Researcher: The target is an NmrA-like domain-containing protein from a flowering plant (Mesangiospermae), possibly just one domain of it.

Its sequence is: MADKSKILIIGGTGYIGKLLVEAGVKAGHPIYILVRQSTLFDPSKSSLIDSFNKSGVTLIIGDLFDHESLVNAIRLVDVVISTVDLALVGHQLKIIAAIKEAGNVKKFYPSEYGNDVDRVNGVEPAKTAFASKAQIRRAIEDEGIPHTYIVSYCTFGYFLQTLAQPVLEAEAPPMDKIDVLGDGNVKVVYNEEHDIATYTIKTVDDPRTLNKIVYLKPPSNIYSFNKLVSLWEKKINKTLEKCYLSEEQVLKQIRESQDPLMQLMLSLRHSVYVMGDQTNFEIEPSFGVEASALYPDVKYTTVDEYLDRFV

The starting design, a 69-residue minibinder, is: GPDPFEQINFLLDELYEDFSMLLFLAQLMTPEEVMRHAEKLIEKRAGELSDEDMERIRDAFREFVRQKR

A model of the two together, with the target as the first chain:
Amino acid sequence: MADKSKILIIGGTGYIGKLLVEAGVKAGHPIYILVRQSTLFDPSKSSLIDSFNKSGVTLIIGDLFDHESLVNAIRLVDVVISTVDLALVGHQLKIIAAIKEAGNVKKFYPSEYGNDVDRVNGVEPAKTAFASKAQIRRAIEDEGIPHTYIVSYCTFGYFLQTLAQPVLEAEAPPMDKIDVLGDGNVKVVYNEEHDIATYTIKTVDDPRTLNKIVYLKPPSNIYSFNKLVSLWEKKINKTLEKCYLSEEQVLKQIRESQDPLMQLMLSLRHSVYVMGDQTNFEIEPSFGVEASALYPDVKYTTVDEYLDRFV
Amino acid sequence: GPDPFEQINFLLDELYEDFSMLLFLAQLMTPEEVMRHAEKLIEKRAGELSDEDMERIRDAFREFVRQKR
């Protein structure tokens, strides 16, 4: 019997959400997405919505802020995956309430897809962002809702394209100069966005992931920043000018930034590259499992392969 | 009163994510800082927004500031 769990994805037109929809369909899951009526009429989403319809995805008109619509959608499925933006993380209490009322959900995936928020040492504004996600974990656990927490660390698009530089956007890694946050020896974990979706979907019907944190730590994608820079230097056949920023200098940049979005970005990089929050603990079987070990047949994209695109 | 995130929820897309994120970060700011950053972002987006939408965004931030007290 090939009964794949029915999956509702909240945030299914978003960055990670659309990749989860694609991965779920490919894996043979019946996929449902909650869409606002306004999203259906958004020209920037029309091609994506058309592709969902052609793939047999079920579109449910509803809204996180409409309790009845949420309960009705949840009653149709076995598994709920939330990929709501950071701005809406706290509002996942509405999803938890709807899951409790519906009573049929086998597993809930709150919007995570970053660091392990119970094992971080952040400064503001990242500290509040981590705390908001941790509070959702506690609410899920307090209600006794079966769950999986996906810890996917740094995405290739956001972290490799900028080579972790303190800029919000870049078209490619730097060619001349680079800032190194801290001493550059902290190990950092990177994941390609489609692989995050593939691993997440593989966990849906896997009892080994029930009430566990699933860490995406593929061995070929764990780099110290110094090693990552050396790899990039080899690809461009050039040595970059390096400026090492002490923790005190990084904290000063955070305090002095006049842009709240830049402050958030810098404080997240402090957690990752200075505090070592991704790699300063061991995964214990009592709380966690590692995805590449669970699914050795998944051929993930390596950092090395990805960086070739920029040369 | 109405939830400020709900008031701008229908505007959430790539163009307006920065307003949503600013409203999230506003919990760490003084009321004066909130409105200053909101006005800066509205000015940045002025060519992309109707006068009605700009005022709805202002009202969401004003409501947030009122609720902080």

What is the site like?

Modeller: It runs from the target's charged Arg36 and Asp63, past Phe65, Leu86 and Ala87, to a largely nonpolar surface around Pro125 and Pro260. All structures and binding effects here are computed predictions, not measurements.

Researcher: What does the binder mutant p.Glu6Val/p.Phe10Tyr do?

Modeller: Glu6 lies against target Phe65, while Phe10 only grazes target Arg36 and Ser38. The modelled interaction gets stronger, making this the current lead. Val6 keeps the Phe65 contact, and Tyr10 hydrogen-bonds to target Asp63 and makes a backbone hydrogen bond with Arg36. Binder Glu14 and Ser20 also gain hydrogen bonds. Tyrosine's hydroxyl and valine's nonpolar surface plausibly suit their neighbours.

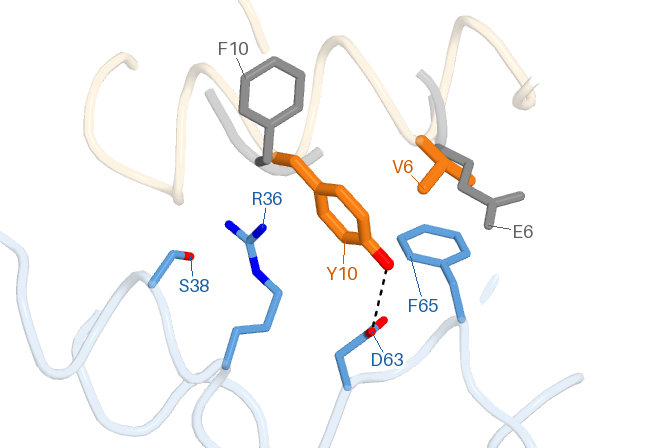
The p.Glu6Val/p.Phe10Tyr substitutions, with old side chains gray, new ones orange, and target Arg36, Ser38, Asp63 and Phe65 blue. The close-ups each come from a single predicted structure, whose polar contacts are dashed; the description keeps to bonds found in a majority of the models.

Researcher: And p.Val6Glu/p.Lys68Met?

Modeller: Val6, in the first helix, touches target Phe65; Lys68, in the fourth, has no lasting target contact. The modelled interaction is about unchanged, so the current lead stays. Glu6 still meets Phe65 but brings its negative charge near target Asp63, and Met68 stays off the interface. Opposing effects could be hidden in the pair.

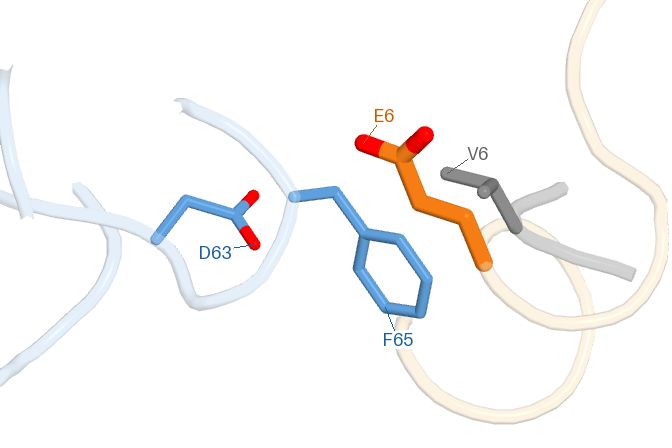
The p.Val6Glu substitution beside target Asp63 and Phe65.

Researcher: What about p.Leu15Val/p.Leu28Ile, in the second helix?

Modeller: Leu15 brushes target Asp42, Ser44 and Lys45, and Leu28 rests on target Pro125. This pair weakens the modelled interaction and is dropped. Val15 only skims Lys45, Ile28 hardly reaches Pro125, and binder Glu14 loses its hydrogen bond to target Thr13. Both replacements branch close to the backbone, which may cost reach and helix stability.

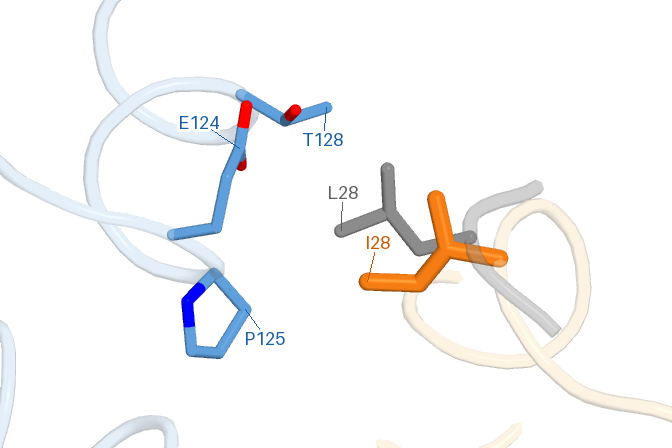
The p.Leu28Ile substitution with target Glu124, Pro125 and Thr128.

Researcher: How does p.Val6Glu fare alone?

Modeller: Val6 again starts against target Phe65. The modelled interaction gets weaker, so valine stays. Glu6 retains that contact, but hydrogen bonds disappear between binder Tyr10 and target Asp63, and between binder Ser20 and the target's Ala87 backbone. Binder Phe5 also leaves target Leu88. In this background, glutamate seems to unsettle other contacts.

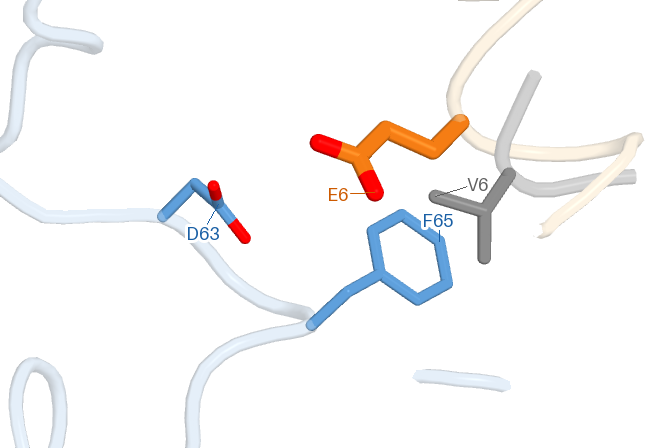
The p.Val6Glu substitution near target Asp63 and Phe65.

Researcher: What happens with p.Asn9Tyr/p.Glu14Gly?

Modeller: In the current lead, Asn9 touches target Leu88 and Glu14 hydrogen-bonds to target Thr13. The result is a stronger modelled interaction, and both substitutions carry forward. Tyr9 stays on Leu88, while Gly14 makes no steady contact. Binder Met21 trades target Leu264 for Leu86, and binder Ser20 loses hydrogen bonds. The ring may cover Leu88 better, but the contacts do not clearly explain the gain.

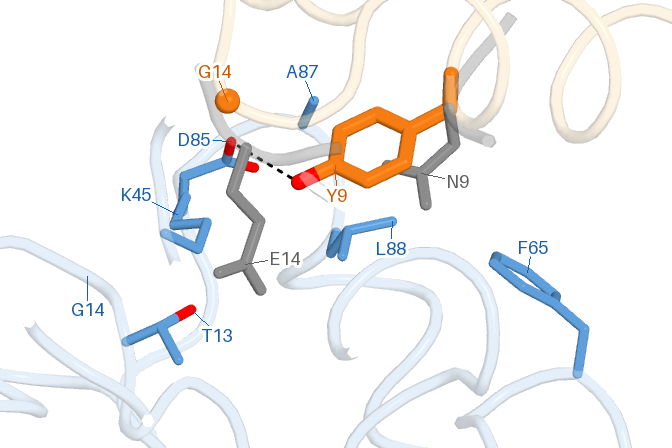
The p.Asn9Tyr/p.Glu14Gly substitutions amid target residues including Thr13, Phe65 and Leu88.

Researcher: And p.Leu12Pro, in the loop between the first two helices?

Modeller: Leu12 has no persistent contact with the target. The modelled interaction becomes much stronger, and this mutant is now the current lead. Pro12 only grazes target Arg36 and Asp42, but the binder shifts. Its Tyr9 moves from target Leu88 onto Arg36 and Asp63, making a backbone hydrogen bond with Arg36, while its Phe5 loses some packing. Proline restricts the backbone, so it probably acts by shaping the loop.

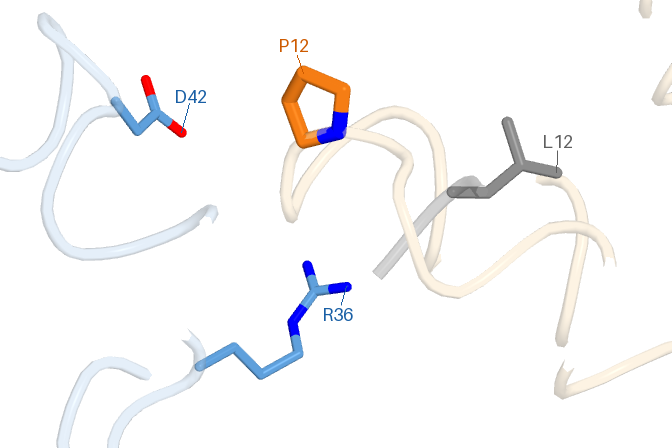
The p.Leu12Pro substitution near target Arg36 and Asp42, with the old binder laid onto the new pose.

Researcher: What does p.His37Gln change?

Modeller: His37, in the third helix, sits against target Pro260. The modelled interaction holds about level, and histidine is retained. Gln37 keeps that packing and adds a hydrogen bond to the backbone of target Gln258. Such a bond may merely replace one to water.

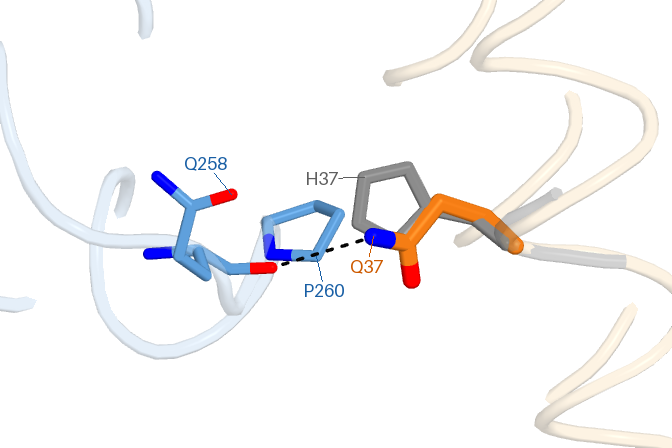
The p.His37Gln substitution beside target Gln258 and Pro260.

Researcher: How about p.Val6Glu/p.Glu17Arg?

Modeller: Val6 contacts target Phe65, and Glu17, in the second helix, just reaches target Asp85. Together the substitutions strengthen the modelled interaction, and both are kept. The new residues have the same partners, while binder Asp3 gains a hydrogen bond to target His91. Arginine may relieve repulsion near Asp85, though no salt bridge appears. The pose has shifted since Glu6 was tested alone, so neither substitution can take sole credit.

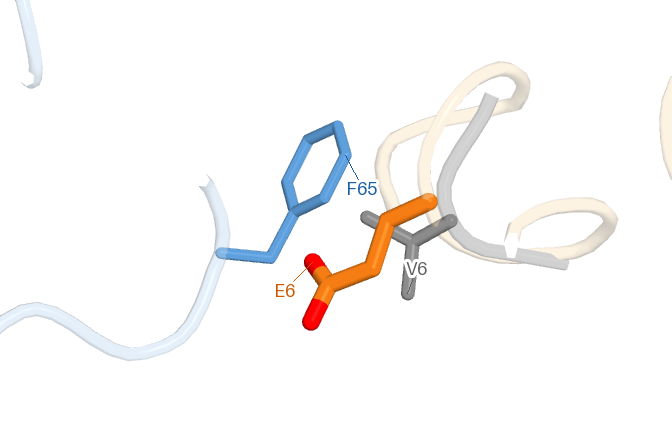
The p.Val6Glu substitution with target Phe65.

Researcher: What comes of p.Phe5Trp/p.Met29Trp?

Modeller: Phe5, in the first helix, nestles against target Ala87, Leu88 and His91; the loop residue Met29 meets target Pro260. The modelled interaction weakens, leaving the current lead in place. Both tryptophans keep those partners, and Trp5 adds target Phe65, while binder Leu25 exchanges target Leu264 for Pro125. The extra bulk may disturb the fit, though the contacts give no clear cause.

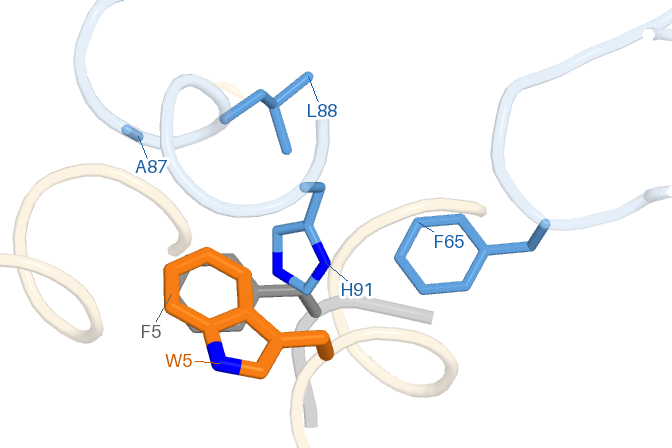
The p.Phe5Trp substitution among target Phe65, Ala87, Leu88 and His91.

Researcher: And p.Tyr10Ala/p.Phe24Lys?

Modeller: Tyr10 by now only brushes target Arg36 and Ser38. Phe24, in the second helix, lies among target Leu86, Ala87, Thr128, Ala129 and Ser132. The modelled interaction gets far weaker, and the pair is discarded. The binder cannot be placed reliably, so its new contacts are unknown. Putting a charge in the ring's uncharged niche is a likely cost, but losing Tyr10 may contribute.

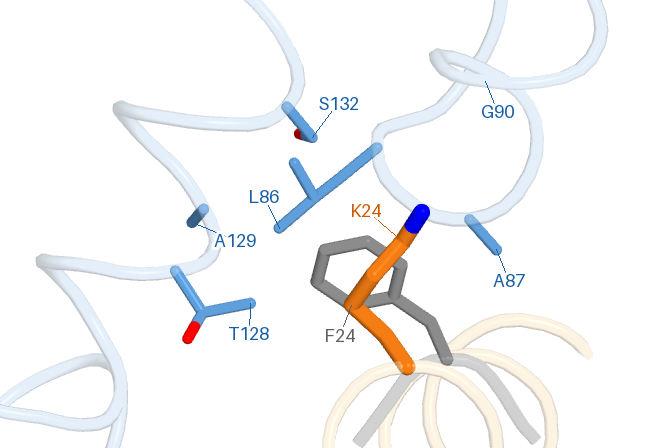
The p.Phe24Lys substitution with target residues including Leu86, Ala87, Thr128 and Ala129.

Researcher: What about p.Leu11Trp/p.His37Arg?

Modeller: The loop residue Leu11 makes a backbone hydrogen bond with target Arg36, and His37 leans on target Pro260. A much weaker modelled interaction follows, so neither substitution is kept. There is no dependable pose to inspect. Tryptophan might distort the loop, or arginine might fit poorly beside Pro260.

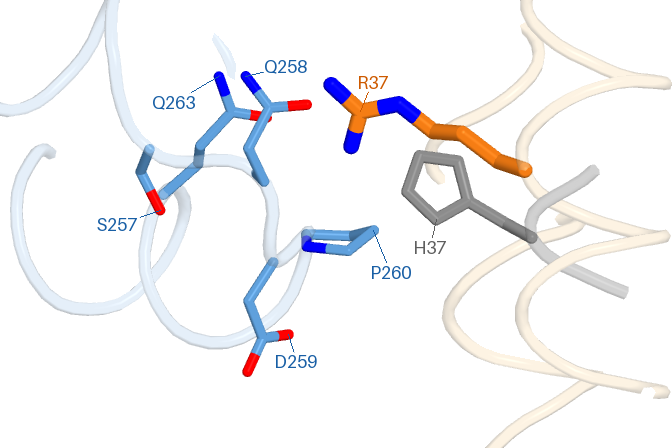
The p.His37Arg substitution near target residues including Gln258, Asp259 and Pro260.

Researcher: How does p.Leu11Gln/p.Tyr16Trp do?

Modeller: Leu11 has that backbone bond to target Arg36, and Tyr16, in the second helix, covers target Leu88. The modelled interaction weakens sharply, and the current lead stands. The binder repositions, with neither new residue holding a contact. Despite some new packing elsewhere, its Tyr9 leaves target Asp63, and its Asp13 loses a salt bridge to Arg36 and a hydrogen bond to target Thr39. Either substitution could be dislodging this polar network.

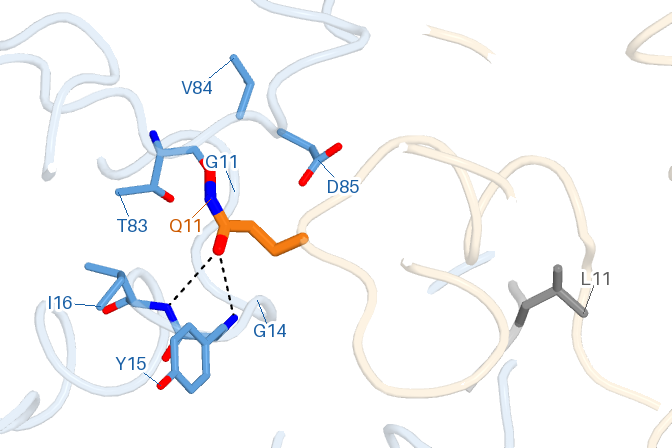
The p.Leu11Gln substitution with target residues including Tyr15, Ile16 and Asp85, the old binder overlaid on the new pose.

Researcher: And p.Phe24Ser/p.Gln27Arg?

Modeller: Phe24 spans the niche between target Leu86 and Ala129, and Gln27, a helical turn along, rests on target Thr128. This mutant's modelled interaction is far weaker, so it is set aside. Ser24 reaches only target Ala87, and Arg27 scarcely meets Thr128. Losing the ring's packing is a plausible cause, consistent with the lysine mutant, though neither changes position 24 alone.

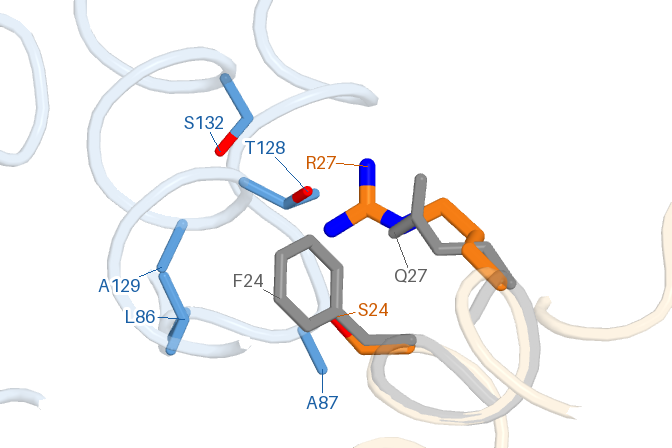
The p.Phe24Ser/p.Gln27Arg substitutions with target Leu86, Ala87, Thr128, Ala129 and Ser132.

Researcher: What does p.Tyr9Asn do?

Modeller: Tyr9 lies against target Arg36, Asp63 and Phe65, with a backbone hydrogen bond to Arg36. There is no appreciable change in the modelled interaction, and tyrosine stays. Asn9 keeps the backbone bond and the Phe65 contact, adding hydrogen bonds to Arg36 and Asp63. Binder Asp13 also gains a salt bridge to target Lys45. Polar bonding apparently compensates for the ring's packing.

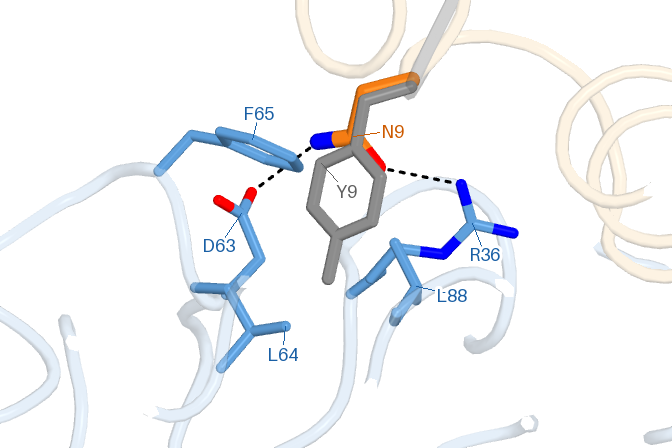
The p.Tyr9Asn substitution among target Arg36, Asp63, Leu64, Phe65 and Leu88.

Researcher: Which design is best overall?

Modeller: It is the current lead, carrying p.Asn9Tyr/p.Phe10Tyr/p.Leu12Pro/p.Glu14Gly/p.Glu17Arg, with position 6 back to glutamate. Its modelled interaction is far stronger than the starting design's, and its interface is predicted with confidence.

Its sequence is: GPDPFEQIYYLPDGLYRDFSMLLFLAQLMTPEEVMRHAEKLIEKRAGELSDEDMERIRDAFREFVRQKR

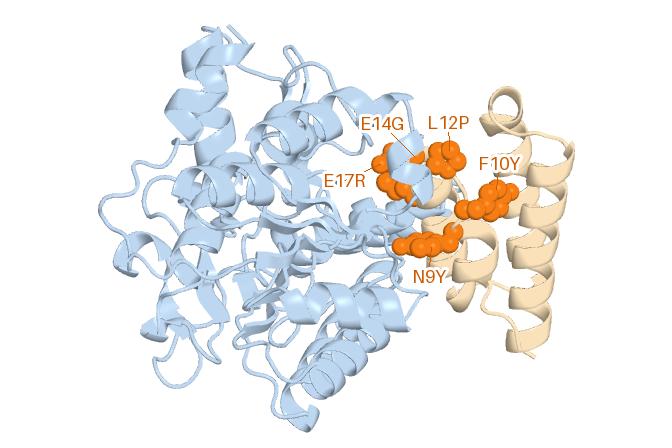
The whole final complex, with the target pale blue, the binder pale orange, and side chains that differ from the start as orange spheres.

Researcher: So what does this target want from a binder?

Modeller: The predictions favor a polar anchor around target Arg36, with backbone hydrogen bonds from binder positions 9 and 11, aspartate at 13, and proline at 12, probably to shape the loop. Position 9 accepts tyrosine or asparagine, while the choice at 6 may depend on the surrounding design.

They also favor hydrophobic packing: binder Phe5 and Tyr16 on target Leu88, binder Met21 and Phe24 on target Leu86, binder Leu28 on target Pro125, and binder Leu25 and Met29 on target Pro260, alongside histidine or glutamine at 37.

The cautions come from paired substitutions, so individual blame is uncertain. The predictions disfavor mutants with a small or charged residue at 24, glutamine or tryptophan at 11, tryptophan at 5, 16 or 29, arginine at 27 or 37, or side chains branching near the backbone at 15 and 28.